Client: The target is an Arm DNA-binding domain-containing protein from Bacteroidota.

Target sequence: MKTKISVLFYAKKSKAKNNLQVPVYLRITVNGKRSEFSTGKNVDPSKWNSEISRLKGNSEKARTMNKYFDVLLFRILEIERNLIYQENLLMLLT

Starting antibody Fv, numbered sequentially along each chain: VH: EVQLVESGGGLVQPGGSLRLSCAASGFSISYYSIHWVRQAPGKGLEWVAYINPYYGSTDYADSVKGRFTISADTSKNTAYLQMNSLRAEDTAVYYCSRLDSSRGYRGAFDYWGQGTLVTVSS VL: DIQMTQSPSSLSASVGDRVTITCRASQAIFIRLAWYQQKPGKAPKLLIYAASNLQSGVPSRFSGSGSGTDFTLTISSLQPEDFATYYCQSLYTGYTFGQGTKVEIK

Predicted starting complex, target first:
């Protein structure tokens, strides 16, 4: 059995505020089971590329925000790697 | 089997218009984005535009913004690129490709059509 | 927007050689980089996604490495069918391609 994790960042337009900002949510799917969490960040939807799940442009604000999402993604990938290692170790012991 | 087939290329005068089609089979364009990438003779690849029918989103390269319009007809599983106010520098082979945005950071252009030639010349 | 600079622009190599192509992004793109192979008169073909993952059906002599701004495509033992032009592409804030690297077989 293999643990499969997928990750999607998306702008949740249904929660747009008066300042035209939209919160970004993180969807994690583990073996087909989906969970969603707020990232605590809001973005201008006109600058959000939903295809890539990152802000457009080269501004320092955009780069800093995108790096925050990269760090979150990296931490999830580290968790996935550790789960796969533990599963492999268990298979060897059984 | 996944396939993309471009059509609609041809010879057109500067200032003219042309409509390209990207017919997809083996997958539904409702769940993917369709991208247009062009290649001028002897030159590299240049991204042009995309449409994602699921998110209802489009975007364009600055070089074509305001002149090109991308659309999709999900009932025909086909994307379209309407090219207006064509210029000599738009001469290229136009490829369509797909991106599965549900793969997140693992997404890439995994399938390409064979291209359709657009020549803009007097 | 992000600019992708490939090096070298072209190279010649013999069958069996190890070939290395580099791609530099104008800003950090994490691992959101793809490599493509294009043979004359044909559409590009995906080789590597997310900087280092081999696409299904691509021979294992192809490998990718890097993160941030500096990325490498390696062909461990060049074959005659590897004569082609290779492109990197950022998929971070846009979809920019590098200018390409032409690989010629001696």
């Amino acid at each position: 059995m293999k643990t499969k994790i997928s990750v999607l960042f998306y702008a949740k337009k249904s929660k747009a505020k008066n300042n035209l900002q939209v919160p970004v949510y993180l969807r994690i799917t583990v073996n087909g089971k989906r969970s969603e969490f707020s990232t605590g960040k809001n973005v201008d939807p006109s600058k959000w590329n939903s295809e890539i799940s990152r802000l457009k442009g080269n501004s320092e604000k955009a780069r800093t925000m995108n790096k925050y999402f990269d760090v979150l993604l990296f931490r999830i990938l580290e968790i996935e790697r550790n789960l796969i290692y533990q599963e492999n170790l268990l298979m060897l012991l059984t | 089997e996944v396939q993309l087939v471009e059509s609609g290329g041809g010879l057109v005068q500067p200032g003219g218009s042309l409509r390209l089609s990207c017919a997809a089979s083996g997958f539904s364009i409702s769940y993917y984005s369709i991208h247009w990438v062009r290649q001028a003779p002897g030159k590299g690849l240049e991204w042009v535009a995309y449409i994602n029918p699921y998110y209802g989103s489009t975007d364009y390269a600055d070089s074509v913004k305001g002149r090109f319009t991308i659309s999709a007809d999900t009932s025909k599983n086909t994307a379209y690129l309407q090219m207006n106010s064509l210029r000599a520098e738009d001469t290229a082979v136009y490829y369509c490709s797909r991106l599965d945005s549900s793969r997140g950071y693992r997404g890439a252009f995994d399938y390409w059509g064979q291209g359709t030639l657009v020549t803009v010349s007097s | 927007d992000i600019q992708m600079t490939q090096s070298p622009s072209s190279l010649s190599a013999s069958v069996g050689d190890r070939v290395t192509i580099t791609c530099r992004a104008s800003q950090a793109i994490f691992i959101r980089l793809a490599w493509y192979q294009q043979k004359p008169g044909k559409a590009p073909k995906l080789l590597i996604y997310a900087a280092s993952n081999l696409q299904s059906g691509v021979p294992s002599r192809f490998s990718g490495s890097g993160s941030g701004t500096d990325f490498t495509l390696t062909i461990s033992s060049l074959q005659p069918e590897d004569f082609a032009t290779y492109y990197c592409q950022s998929l971070y804030t846009g979809y920019t391609f590098g200018q390409g690297t032409k690989v010629e077989i001696k």

Consultant: All the structures and binding effects here are computed estimates, which only experiments could confirm.

Client: The first design is VH Asp59Leu. This CDR-H2 aspartate forms a salt bridge with the target's Lys56. What happens?

Consultant: The predicted effect is negative, and no reliable binding pose emerges. Leucine cannot pair with a lysine's charge, so losing the bridge is the likely cause. The starting design remains the baseline.

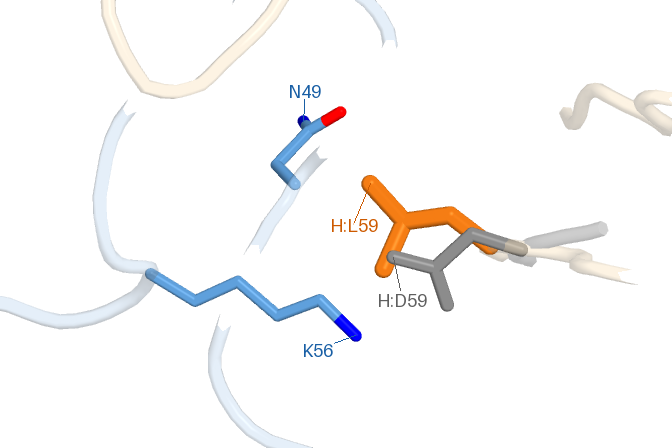
VH Asp59Leu near target Asn49 and Lys56, with the old side chain gray, the new one orange and target residues blue. These views use one predicted model apiece and draw its polar contacts as dashes; the discussion ignores those that don't recur across predictions.

Client: What about VH Tyr55Trp, in CDR-H2, where tyrosine rests against the target's Ser50?

Consultant: The predicted effect is neutral. Tryptophan also lies against Ser50, and VH Ser101 gains a hydrogen bond to target Glu51. Either ring seems to serve, and the baseline is unchanged.

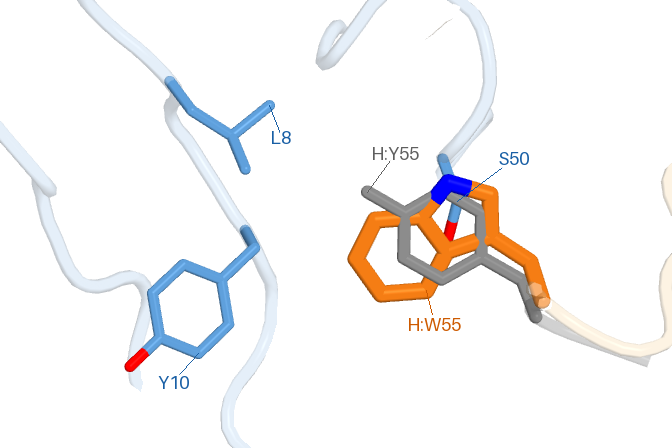
VH Tyr55Trp with target Leu8, Tyr10 and Ser50.

Client: Now VH Tyr55Trp comes with VL Arg32His and Tyr92His. In CDR-L1, Arg32 hydrogen-bonds to the target's Ile52 backbone and presses against its Arg54. In CDR-L3, Tyr92 contacts target Asn66 and Asp70, hydrogen-bonding to the latter.

Consultant: Together they have a positive predicted effect and become the baseline. His32 hydrogen-bonds to Arg54 and Asp70, His92 both bonds to and packs against Asp70, and Trp55 stays on Ser50. Replacing Arg32 plausibly relieves repulsion from Arg54. Since tryptophan alone is neutral, the histidines probably matter, though neither is tested alone.

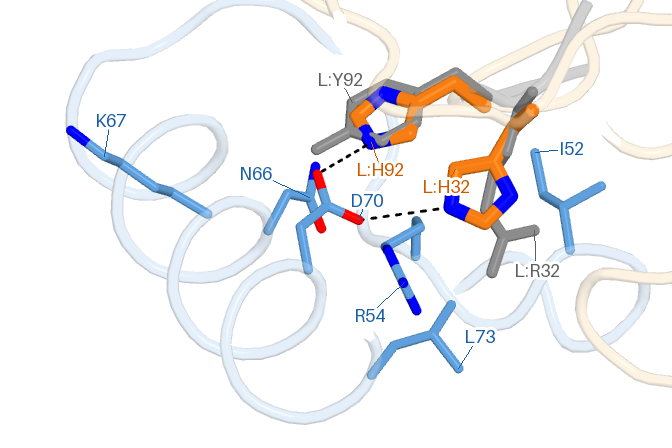
VL Tyr92His and Arg32His with target Ile52, Arg54, Asn66 and Asp70.

Client: Next are VH Ser33Arg, Tyr50Gln and Ser102Gly. Ser33 in CDR-H1 hydrogen-bonds to target Glu51, Tyr50 in CDR-H2 packs against it, and Ser102 in CDR-H3 has no lasting contact.

Consultant: The prediction is strongly negative, with no dependable pose, so they are dropped. Arginine might seem a natural partner for glutamate, but it may not fit where serine sits. Losing the tyrosine ring could also be responsible.

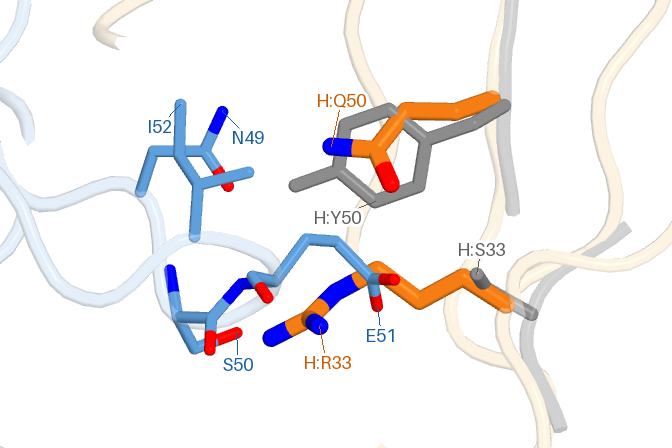
VH Ser33Arg and Tyr50Gln overlaid on the earlier pose, near target Asn49, Ser50, Glu51 and Ile52.

Client: How about VH Arg106Ala with VL Gly94Asp and Tyr95Ser? Arg106 in CDR-H3 pairs with target Glu80. In CDR-L3, Gly94 grazes target Ile52, while Tyr95 hydrogen-bonds to Asn49 and packs against Glu51 and Ile52.

Consultant: A large negative effect is predicted, and the complex cannot be placed with confidence. The set removes a salt bridge and a ring while adding an acid near Glu51, any of which could hurt. None is kept.

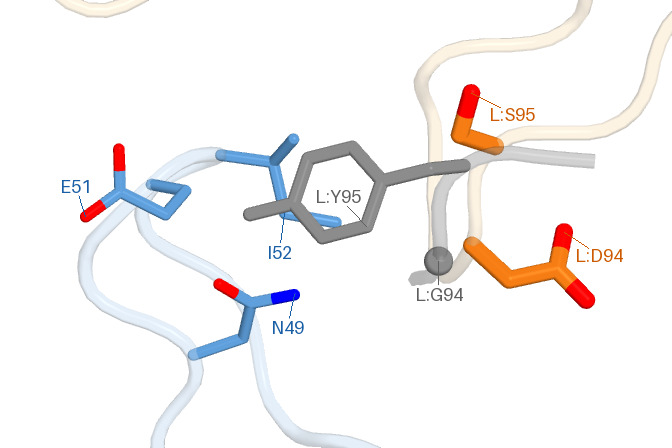
VL Tyr95Ser and Gly94Asp with target Asn49, Glu51 and Ile52.

Client: And VH Ser57Asp? This CDR-H2 serine only brushes the target's Ser50.

Consultant: Here the predicted effect is positive, and Asp57 joins the baseline. It too makes only slight contact with Ser50, so the contacts don't explain the gain. A negative charge may suit this lysine-bearing target loop.

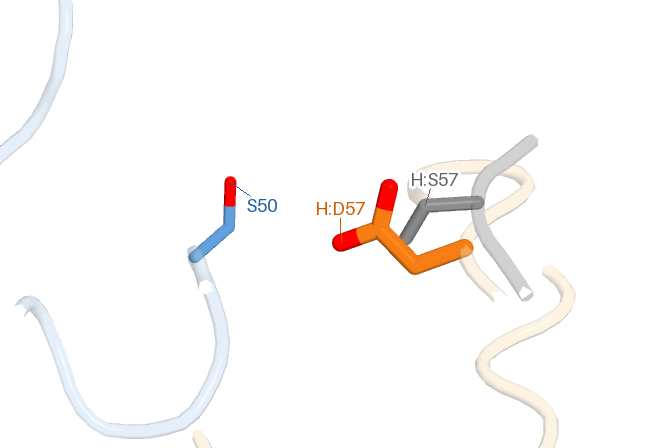
VH Ser57Asp beside target Ser50.

Client: VH Ser101 in CDR-H3 leans on target Glu51. What does Ser101Gly do?

Consultant: The prediction is essentially unchanged. Glycine loses the contact, which suggests that this side chain contributes little. The baseline keeps serine.

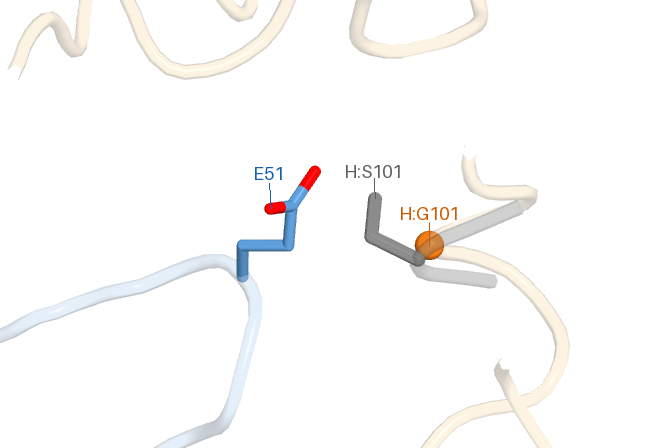
VH Ser101Gly beside target Glu51.

Client: Take VH Tyr50Ser with VL His92Phe and Tyr95Val. Both tyrosines now hydrogen-bond to target Asn49. Tyr50 also packs against Glu51, while Tyr95 bonds to Glu51 and covers Ile52. His92 holds target Asp70.

Consultant: That combination is strongly negative in the predictions, yields no credible pose and is set aside. Phenylalanine and valine cannot make side-chain hydrogen bonds, and serine is probably too short to replace tyrosine. The blame cannot be divided among them.

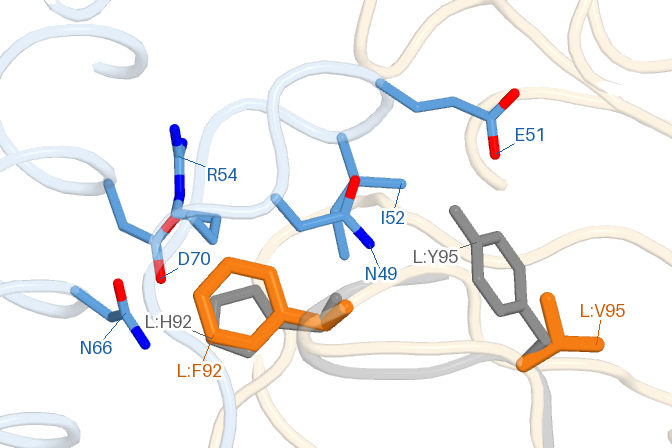
VL His92Phe and Tyr95Val overlaid on the earlier pose, near target Asn49, Glu51, Ile52 and Asp70.

Client: What of VH Pro53Thr, at a CDR-H2 position with no consistent target contact?

Consultant: Its predicted effect is positive, so Thr53 is carried forward. Threonine makes no consistent contact either, leaving the gain unexplained. Removing proline's constraint might help the neighboring loop residues settle.

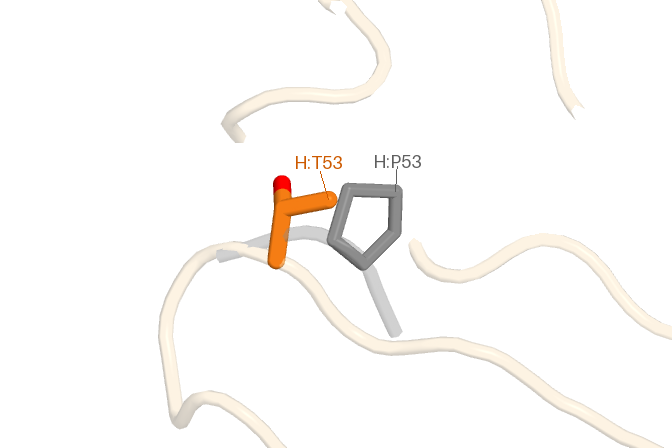
VH Pro53Thr, with no target residue close enough to draw.

Client: Then come VH Asp57Arg and Leu99Ile with VL Ile31Phe. In this baseline, Asp57 hydrogen-bonds to target Ser50, including its backbone. Leu99 in CDR-H3 packs against Glu51, and Ile31 in CDR-L1 just reaches target Leu77.

Consultant: The predicted effect is sharply negative, without a trustworthy pose, and the baseline stands. Arginine reverses the charge near the target's Lys47 and Lys56, which makes it a suspect, but the other substitutions change shape and could contribute.

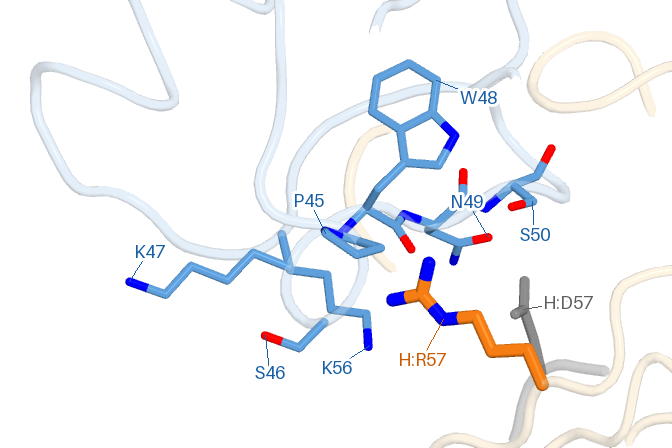
VH Asp57Arg overlaid on the earlier pose, near target Lys47, Asn49, Ser50 and Lys56.

Client: VL Thr93 in CDR-L3 lightly touches target Ile52, Leu55, Lys56 and Asn66. How does Thr93Leu fare?

Consultant: It has a large negative predicted effect and is discarded. No convincing pose remains. Several light contacts may indicate a confined space, which accepts threonine but not the longer leucine.

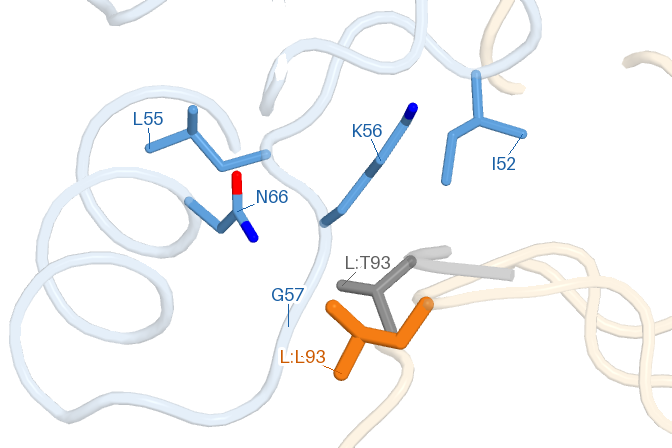
VL Thr93Leu among target Ile52, Leu55, Lys56 and Asn66.

Client: What about VL Tyr95Glu alone? The tyrosine hydrogen-bonds to target Asn49 and Glu51 and lies against Ile52.

Consultant: Strongly negative is the prediction, so tyrosine stays. Glutamate hardly reaches those residues, and new contacts from VH His35, Tyr50 and Asn52 do not compensate. It brings a like charge toward Glu51, but the missing ring and hydroxyl may matter too, as they are also absent from the serine and valine designs.

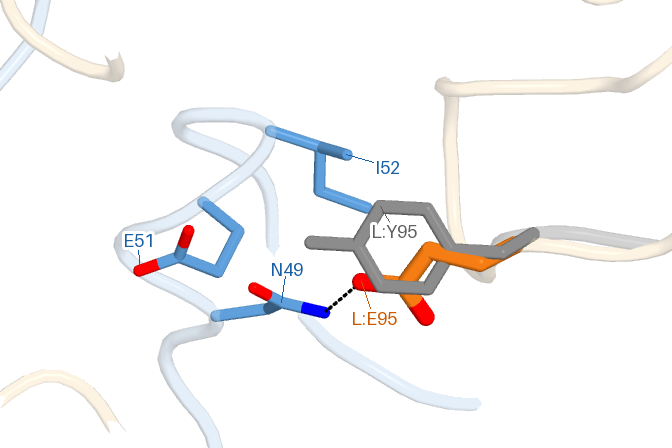
VL Tyr95Glu with target Asn49, Glu51 and Ile52.

Client: Next is VL Phe30Pro. This CDR-L1 ring sits against Asp70, Leu73, Phe74 and Leu77 on a target helix.

Consultant: The effect is predicted to be negative, and Phe30 is retained. Proline keeps Asp70 and Phe74 but misses both leucines. VL His32 also loses its hydrogen bonds, although VH Asp59 gains packing against target Lys56. This greasy patch seems to need a larger side chain.

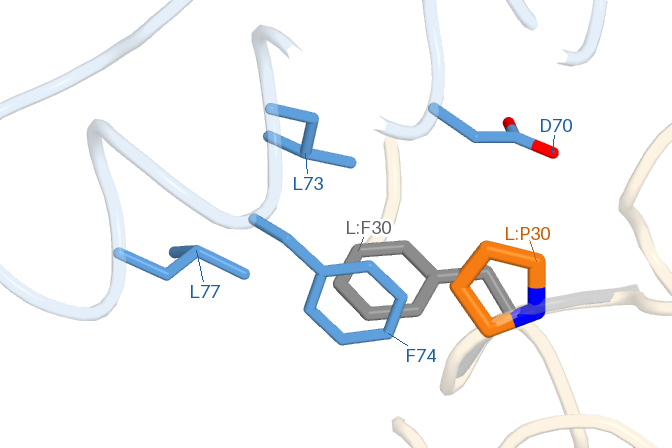
VL Phe30Pro against target Asp70, Leu73, Phe74 and Leu77.

Client: And VL Leu91Asp, where the CDR-L3 leucine skims target Ile52?

Consultant: That gives a negative predicted effect and is not adopted. Aspartate packs against Ile52, and VH Arg103 reaches target Lys4, Ser6 and Val7. However, VH Asn52 loses its bond to target Glu51, VH Arg106 its bridge to Glu80, and VL His32 its bond to Arg54. A charge beside hydrophobic Ile52 may be costly.

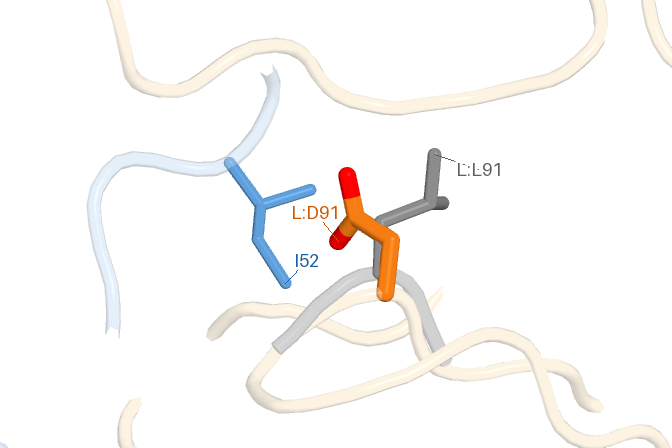
VL Leu91Asp beside target Ile52.

Client: VH Gly107 in CDR-H3 has no regular contact with the target. What follows from Gly107Pro?

Consultant: A positive effect is predicted, making this the baseline. Proline packs against target Ile52. VH Arg103 gains contact with target Lys4 and a backbone hydrogen bond with Val7, and VH Trp55 reaches Glu51. The Arg106 salt bridge and the VL His32 hydrogen bonds disappear. Proline probably offers Ile52 a nonpolar partner while stiffening the loop.

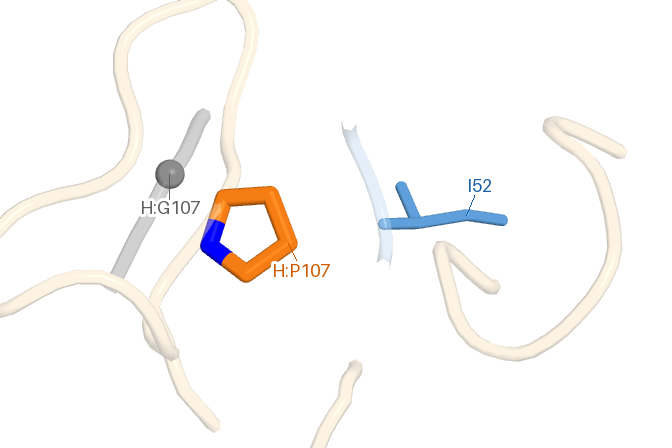
VH Gly107Pro beside target Ile52.

Client: What about VH Leu99Gly, given that the leucine lies against target Glu51?

Consultant: The predicted effect is heavily negative, so leucine remains. Glycine scarcely meets Glu51, VH Tyr50 and Trp55 lose their packing there, and VH Arg103 leaves target Lys4. Leu99 appears to support the whole pocket around Glu51.

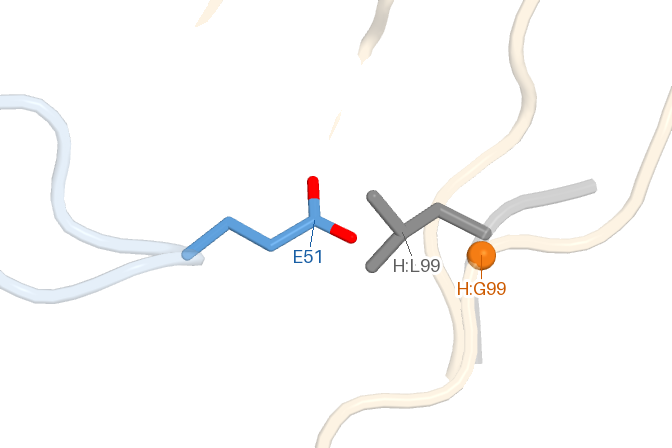
VH Leu99Gly beside target Glu51.

Client: Consider VL His92Gln. The histidine both hydrogen-bonds to target Asp70 and packs against it.

Consultant: It is rejected, with a strongly negative predicted effect. Glutamine keeps the bond but not the packing. VH Arg106 regains target Glu80 and VL His32 regains Asp70, while VH Trp55 and Arg103 lose packing. A ring that can also hydrogen-bond, as histidine and the original tyrosine do, seems to suit this spot.

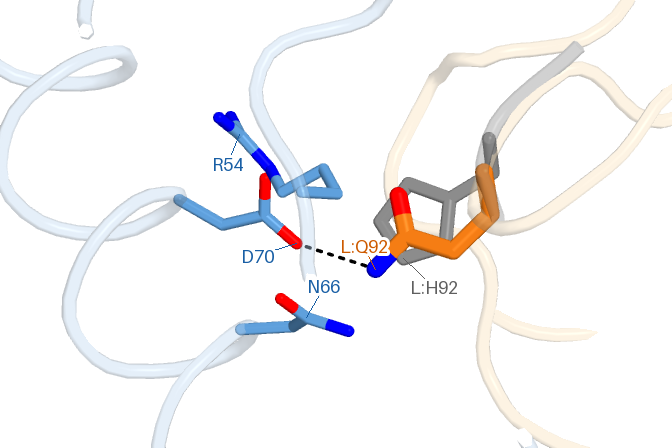
VL His92Gln with target Arg54, Asn66 and Asp70.

Client: How about VH Tyr50Thr, Arg103Gly and Tyr105Phe? Tyr50 contacts target Asn49 and Glu51. In CDR-H3, Arg103 bonds to the target's Val7 backbone, bridges to Glu80 and lies against Lys4 despite their like charges. Tyr105 covers target Val7, Leu73 and Leu77.

Consultant: The predicted effect is large and negative, and the baseline holds. Thr50 only grazes Glu51, Gly103 just skims target Ile5 and Ser6, and Phe105 loses Leu77. VH Arg106 recovers Glu80, but VH Trp55 leaves Glu51. Several contacts weaken together, so no single substitution can be blamed.

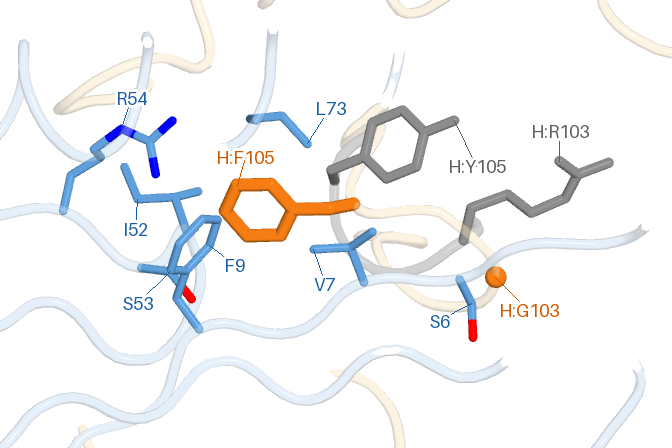
VH Tyr105Phe and Arg103Gly with target Ser6, Val7, Ile52 and Leu73.

Client: Which design is best overall?

Consultant: The one combining VH Pro53Thr, Tyr55Trp, Ser57Asp and Gly107Pro with VL Arg32His and Tyr92His. Its predicted effect relative to the start is strongly positive, and its interface is modelled with confidence.

Its sequence: VH: EVQLVESGGGLVQPGGSLRLSCAASGFSISYYSIHWVRQAPGKGLEWVAYINTYWGDTDYADSVKGRFTISADTSKNTAYLQMNSLRAEDTAVYYCSRLDSSRGYRPAFDYWGQGTLVTVSS VL: DIQMTQSPSSLSASVGDRVTITCRASQAIFIHLAWYQQKPGKAPKLLIYAASNLQSGVPSRFSGSGSGTDFTLTISSLQPEDFATYYCQSLHTGYTFGQGTKVEIK

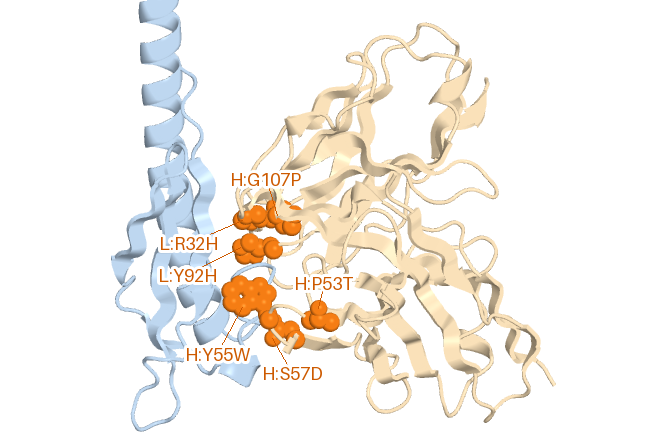
The final complex, with the target pale blue, the binder pale orange and side chains that differ from the start as orange spheres.

Client: So what does this target want from a binder?

Consultant: The predictions favor a close-fitting pocket around its loop from Asn49 to Ile52. Target Glu51 takes hydrogen bonds from VH Ser33, His35 and Asn52, with VH Leu99 as a hydrophobic wall. Tyrosines at VH 50 and VL 95 supply both packing and hydrogen bonds. Target Ser50 accepts an aromatic ring at VH 55 and an aspartate at VH 57, Lys56 pairs with an acid at VH 59, and Ile52 suits proline at VH 107.

On the target's helix, the predictions favor aromatic side chains at VL 30 and VH 105 over Leu73 and Leu77, and histidine at VL 92 against Asp70. VH Arg103 links target Val7 and Glu80. Threonine is preferred to proline at VH 53, although it makes no steady contact.

The changes they disfavor are acids at VL 91 or 95, extra bulk at VL 93, removing the charge at VH 59, and stripping away the packing at VH 99, VL 30 or VL 92.